The target is a TraR/DksA C4-type zinc finger protein from a Pseudomonadota bacterium.

Target sequence: MKAEEKKKLKDKIAEEIILVKKSIVSLEQTSKPVAPDDAIGRLTRMEALSSQGINEANLRASRSRLSMLEQALKRVDNDPEFGICVECEEAIPIGRLMLMPESQRCVHCADT

Starting binder sequence: SEREEAFIEFALRLWERSGNKYEFVRKLLNALKTDDEEVFEALFDFMKSDYSEEKVKELARRIARILQ

Modelled complex:
Amino acid sequence: MKAEEKKKLKDKIAEEIILVKKSIVSLEQTSKPVAPDDAIGRLTRMEALSSQGINEANLRASRSRLSMLEQALKRVDNDPEFGICVECEEAIPIGRLMLMPESQRCVHCADT
Amino acid sequence: SEREEAFIEFALRLWERSGNKYEFVRKLLNALKTDDEEVFEALFDFMKSDYSEEKVKELARRIARILQ
Repeated sequence: MKAEEKKKLKDKIAEEIILVKKSIVSLEQTSKPVAPDDAIGRLTRMEALSSQGINEANLRASRSRLSMLEQALKRVDNDPEFGICVECEEAIPIGRLMLMPESQRCVHCADT
Repeated sequence: SEREEAFIEFALRLWERSGNKYEFVRKLLNALKTDDEEVFEALFDFMKSDYSEEKVKELARRIARILQ
């Protein structure tokens, strides 16, 4: 990976980490357990519990993505093969790496 | 169009089988077999939105028009 592309990728990963952290904070606010409230109807409580489950799944996924992005940020500096297809040795596009930081193959080699 | 509708249906079936938004995006990108920059942008915008059937349909329409 060329030095210019490496810098661009690191900047994009750092920016995405900031956005994902903000999303995690927001999801944590909406994922707090919902206690029953006698003033709230049964349907409203059931809707709140359903929303809590969806938010918890999204929170887990966002934390997983944060972990992948943090690992990718370290690998940019510590792994000279990061972002290079293991089969054809072509550079993997930055957009693909940002969407799938774990990618080891380019689009042509990934579909065998 | 008929192709756009088929792609929307494909994306919805993929959404139903995916456990989370990022799993869906990975599967969809792998199926598209493209490095189109506008497709990447569409997927990034989708990742910032709610993970819902409506948003999946919007994404699928956008991608279908890009790759038309």

All the structures and binding effects described here are computed predictions, with no laboratory measurement behind them.

## Round 1: K33H

Once K33H is introduced, the binder is predicted to be neither tighter nor weaker. Its loop residue Lys33 forms a salt bridge with the target's Asp111, whereas histidine only grazes Asp111 and Val107. The salt bridge seems dispensable, perhaps because water competes for such charges. The starting design remains the running best.

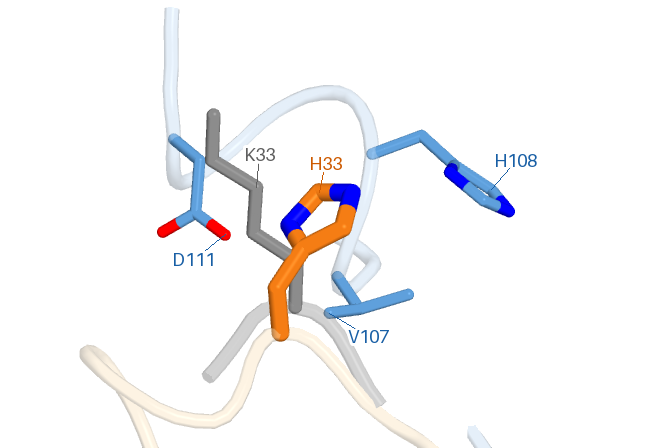
K33H beside target Val107, His108 and Asp111, with the old side chain gray, the new one orange and target residues blue. Dashes in these pictures mark polar contacts in a single prediction; the discussion ignores those that don't recur across predictions.

## Round 2: L29A

What L29A does to predicted binding, relative to the running best, is reduce it. Leu29, in the binder's second helix, rests against target Arg96, Leu99 and Met100. Alanine hardly reaches them, and binder Thr34 loses its backbone hydrogen bond to Arg96. A lone methyl group probably leaves this patch underfilled, so Leu29 stays.

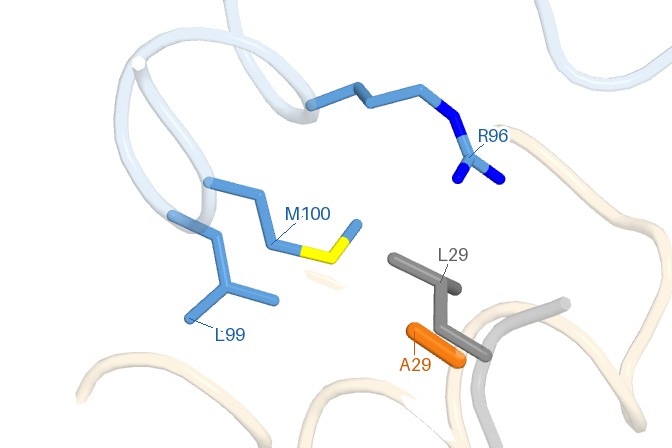
L29A with target Arg96, Leu99 and Met100.

## Round 3: L29F

Predicted binding by the L29F variant resembles that of the running best. Phenylalanine covers the same three target residues as leucine. The Thr34 hydrogen bond disappears here too, so its loss alone is unlikely to explain the alanine result. The site appears to accept extra bulk without rewarding it, and the change is not kept.

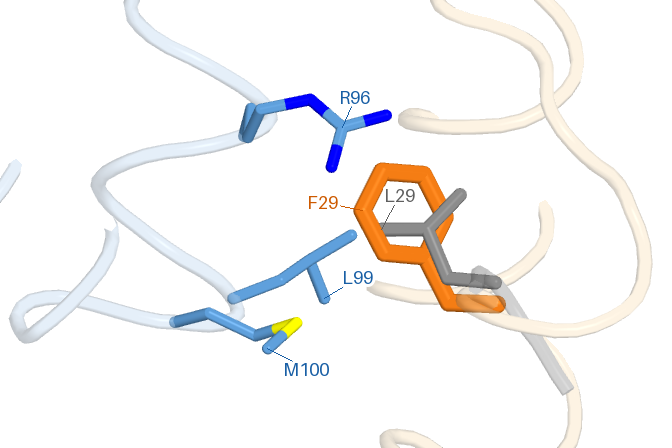
L29F with target Arg96, Leu99 and Met100.

## Round 4: G19V

For the G19V variant, the predicted affinity improves. Gly19, in a binder loop, makes no lasting contact with the target. Valine lies against Ala57 and Asn58 on a target helix, and neighbouring binder Asn20 trades its contact with Ala61 for a hydrogen bond to Asn58. The new side chain plausibly covers unused surface and steadies the loop. This variant becomes the running best.

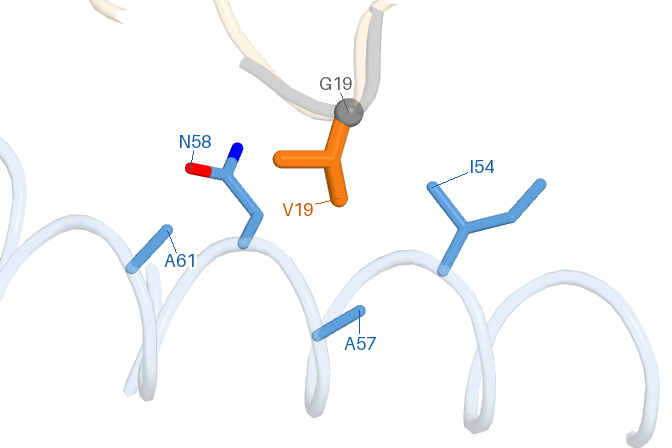
G19V near target Ala57, Asn58 and Ala61, with the old binder laid onto the new pose.

## Round 5: N20Q+L29I+M47L

Status of N20Q+L29I+M47L: predicted affinity is greatly diminished versus the running best. In the binder, the longer Gln20 loses the hydrogen bond to target Asn58, and Val19 leaves Ala57. The branched Ile29 keeps target Met100 but gives up Leu99, while position 47 meets the target only lightly before and after. No single change can be blamed, and all three are dropped.

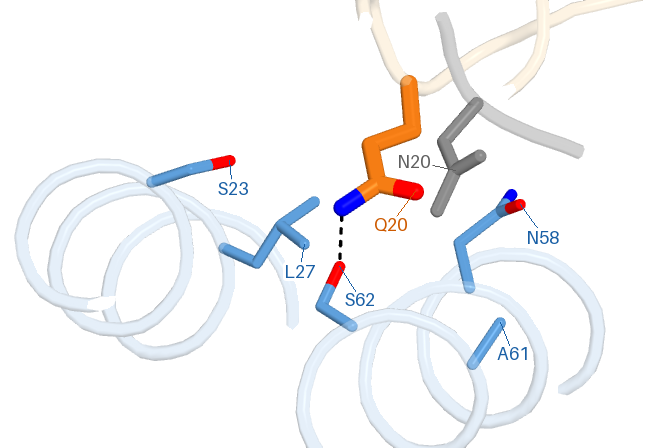
N20Q with target Asn58, Ala61 and Ser62.

## Round 6: L29E

Once L29E is introduced, the binder is predicted to become much weaker. Glutamate keeps leucine's contact with target Met100, loses Leu99 and forms a salt bridge with Arg96. Meanwhile, binder Asp35 loses its own salt bridge to that arginine, and Thr34 loses its hydrogen bond. In these surroundings, the new charge pair seems merely to replace an old one while costing hydrophobic contact. Leu29 is retained.

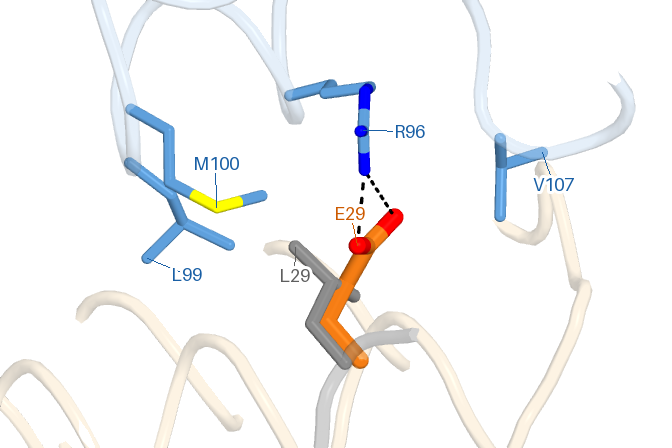
L29E with target Arg96, Leu99, Met100 and Val107.

## Round 7: W15F+V19I+K55R

What W15F+V19I+K55R does to predicted binding is essentially nothing. Binder positions 15 and 55, in the first and fourth helices, have no persistent target contact in either form. Ile19 meets target Ala57 and Asn58 just as valine does, suggesting that either branched hydrophobic side chain serves. The running best is unchanged.

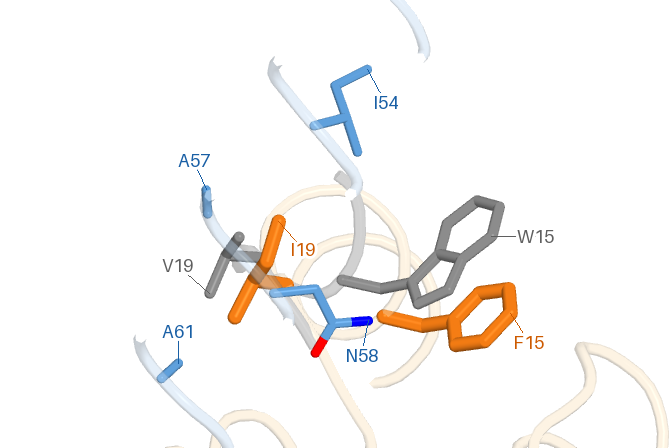
V19I and W15F, shown with target Ala57 and Asn58.

## Round 8: R26H

Predicted binding by the R26H variant trails that of the running best. Arginine and histidine both lean on target Met100 from the binder's second helix, and the only contact lost is between binder Phe44 and target Gly95. The contacts do not clearly explain the decline, though arginine's length or charge may matter. Arg26 stays.

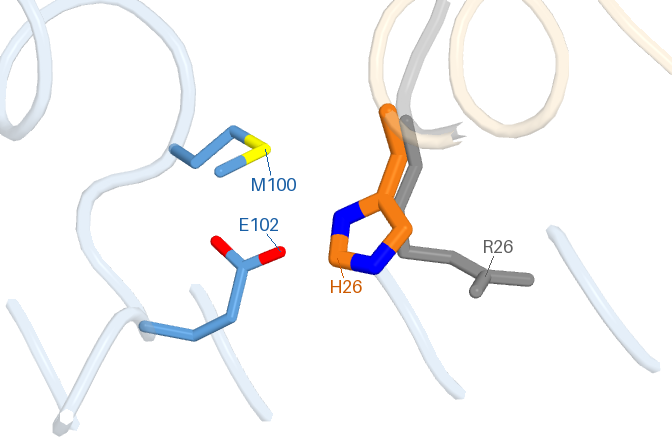
R26H with target Met100 and Glu102.

## Round 9: K33R

For the K33R variant, the predicted affinity holds steady. Arginine preserves the positive charge, yet it gives up the salt bridge to target Asp111 and only brushes Val107 and Ala110. As with histidine, losing this pair has no evident net cost. Lys33 is kept.

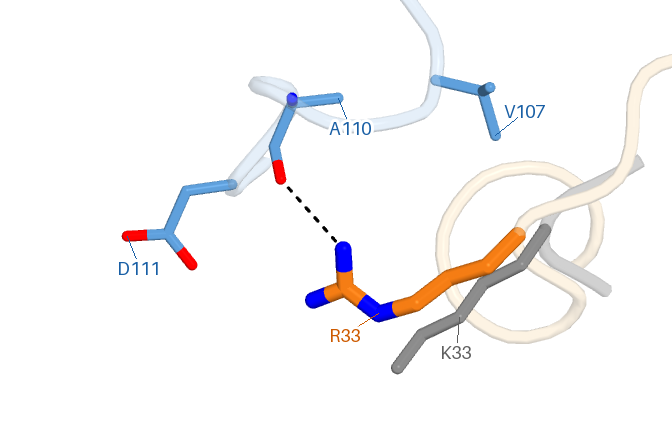
K33R with target Val107, Ala110 and Asp111.

## Round 10: L29E+A31G+F40I

Status of L29E+A31G+F40I: predicted affinity is improved over the running best. Glu29 again pairs with target Arg96 in place of binder Asp35. Position 31 has no stable target contact as either residue. In the third helix, Phe40 spans target Pro93, Gly95, Arg96 and Leu99, whereas the smaller isoleucine touches only Gly95. Binder Val25 now reaches Leu99, and Tyr22 reaches Met100 and Glu102.

The glutamate that is costly alone thus belongs to a favorable combination. Removing the ring may let the binder settle differently around Arg96, but this round cannot separate the contributions. All three changes enter the new running best.

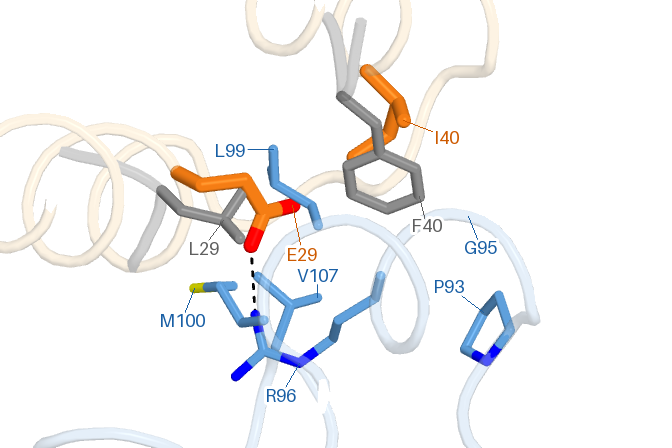
F40I and L29E with target Pro93, Gly95, Arg96, Leu99 and Met100.

## Round 11: V25A+N30V+K33R

Once V25A+N30V+K33R is introduced, the binder is predicted to become far weaker, with no reliable placement on the target. In the running best, Val25 covers target Leu99, Asn30 hydrogen-bonds to Arg96, and Lys33 now hydrogen-bonds to the backbone of Val107 and Ala110. Alanine shortens the first side chain, valine cannot replace the second one's hydrogen bond, and arginine reshapes the third. Any of these could contribute, and none is kept.

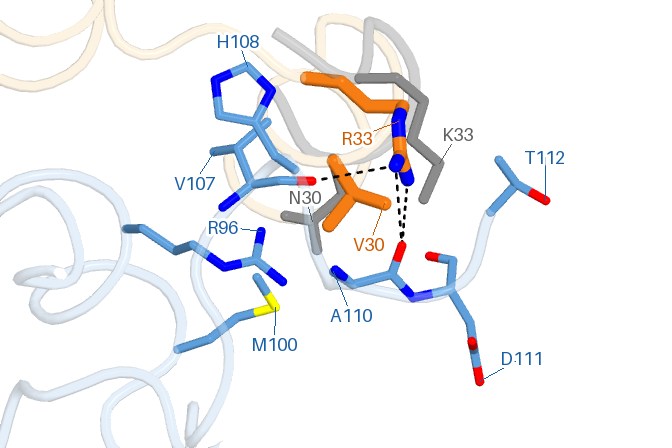
K33R and N30V with target Arg96, Val107, His108 and Ala110.

## Round 12: V19T+R26N+K33Y

What V19T+R26N+K33Y does to predicted binding is reduce it sharply. The modelled complex is too uncertain for new contacts to be read. The binder gains a polar group where Val19 meets target Ala57, loses reach toward Met100, and lacks the lysine amine that bonds to the target's backbone. Their separate costs are unknown, and the running best stands.

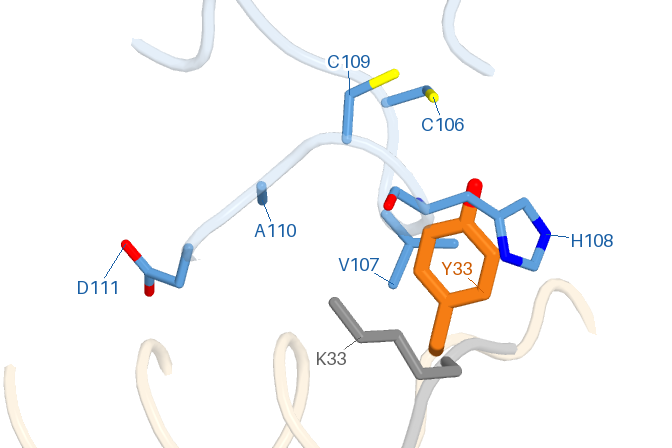
K33Y near target Val107, His108 and Ala110, with the variant laid onto the earlier design's pose.

## Round 13: N20Q+E29L+F44I

Predicted binding by the N20Q+E29L+F44I variant falls far behind that of the running best. Binder Gln20 hydrogen-bonds to target Ser62 instead of Asn58, and Val19 loses its backbone bond to Asn58. Leu29 cannot form the Arg96 salt bridge and sits only loosely against its old partners. Ile44 keeps target Leu99 but loses the Met98 contact that phenylalanine provides. The losses are spread across the interface, so no one cause emerges, and the set is discarded.

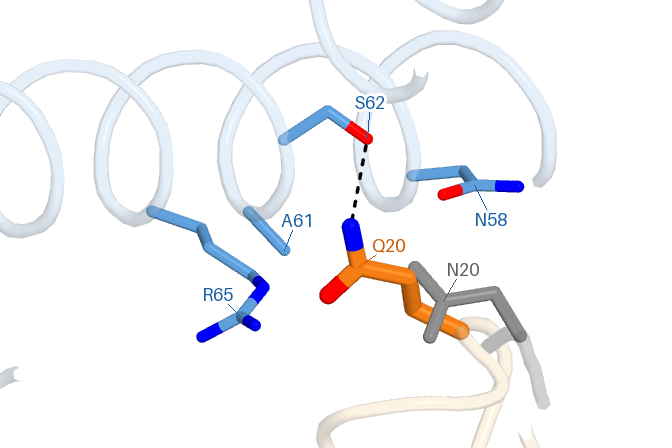
N20Q with target Asn58, Ala61, Ser62 and Arg65.

## Round 14: I40F

For the I40F variant, the predicted affinity declines steeply. The restored ring regains target Pro93, Arg96 and Leu99, but binder Asp35 loses contact with Arg96 and Val107, and Tyr22 with Glu102. This reversal isolates position 40: with Glu29 and Gly31 present, isoleucine is strongly preferred, and it stays. Both designs that combine Glu29 with Phe40 fare poorly, suggesting that the two interfere around Arg96. A side chain can touch more of the target and still be the poorer choice.

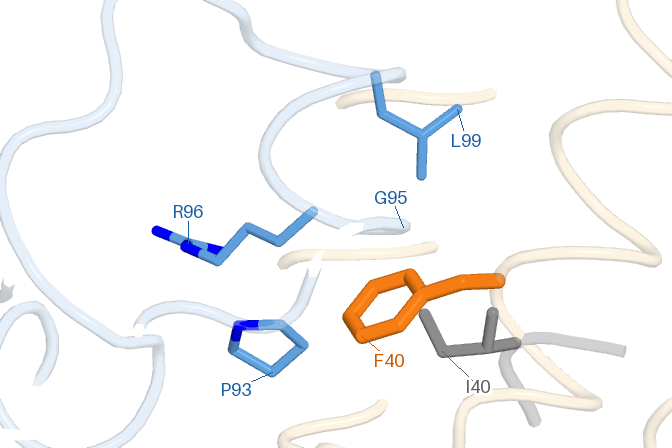
I40F with target Pro93, Gly95, Arg96 and Leu99.

## Round 15: V25K+E29I+N30F

Status of V25K+E29I+N30F: predicted affinity is greatly diminished, and no dependable binding arrangement emerges. Lys25 puts a charge where valine meets target Leu99, while Ile29 and Phe30 remove two polar partners of target Arg96. Both are plausible mismatches, but their effects cannot be separated. The changes are set aside.

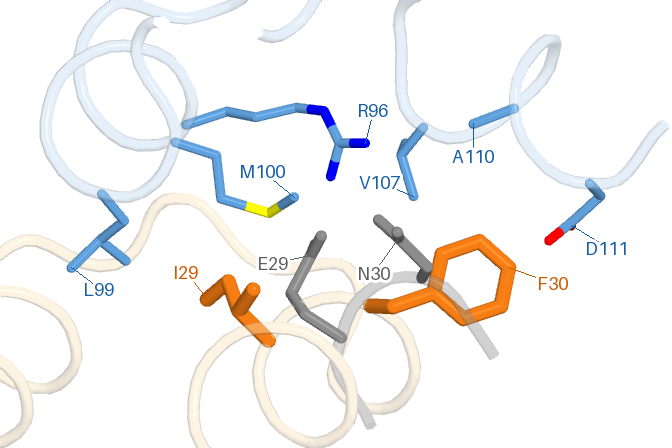
N30F and E29I with target Arg96, Leu99, Met100 and Ala110.

## Round 16: M47A

Once M47A is introduced, the binder is predicted to become much weaker, and its position on the target is uncertain. Met47, in the third helix, only skims target Leu99, so direct contact does not account for so large a loss. It may instead support the binder's own fold or hold nearby interface residues in place. Met47 is retained.

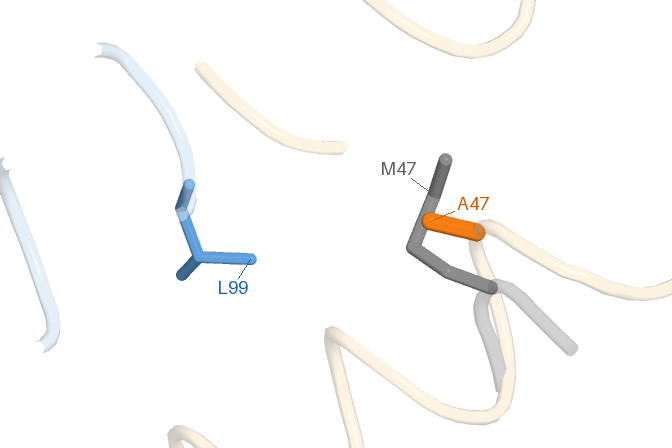
M47A with target Leu99.

## The overall best

The best design comes from round 10 and carries G19V+L29E+A31G+F40I. It is predicted to bind far better than the starting design, with a confidently modelled interface.

Final binder sequence: SEREEAFIEFALRLWERSVNKYEFVRKLENGLKTDDEEVIEALFDFMKSDYSEEKVKELARRIARILQ

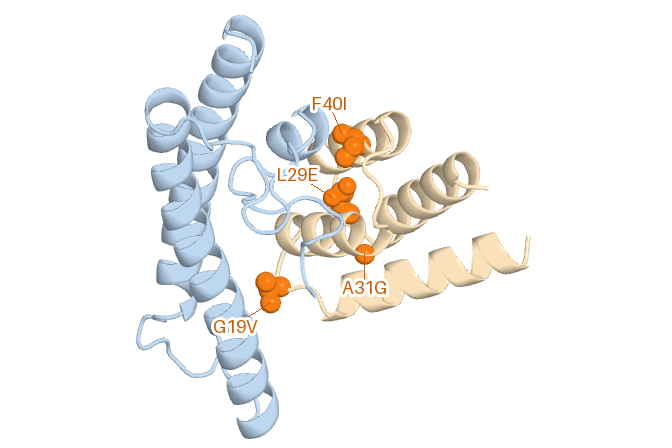
The final complex, with the target pale blue, the binder pale orange and the side chains that differ from the start as orange spheres.

## What this target wants

At the target's Ala57 and Asn58, the predictions favor a branched hydrophobic residue at binder position 19, valine or isoleucine, with Asn20 beside it supplying a hydrogen bond.

Around target Met98, Leu99 and Met100, they favor nonpolar cover, provided by binder Val25, Leu43, Phe44, the Tyr22 ring and the long stem of Arg26. Tyr22 also hydrogen-bonds to target Glu102. Of these five positions, only 26 is tested alone.

At target Arg96, the favored arrangement is a salt bridge from binder Glu29 and a hydrogen bond from Asn30, with Asp35 alongside and the compact Ile40 at target Gly95. Binder Lys33 holds the backbone of the adjoining target loop, and its earlier tolerance of substitution may not carry over to this arrangement.

The predictions argue against alanine at binder position 29, histidine at 26, and combining Glu29 with Phe40. Less directly, they disfavor combinations that strip Arg96 of its polar partners or weaken the cover on Leu99. They also warn against trimming Met47 to alanine, however little it touches the target.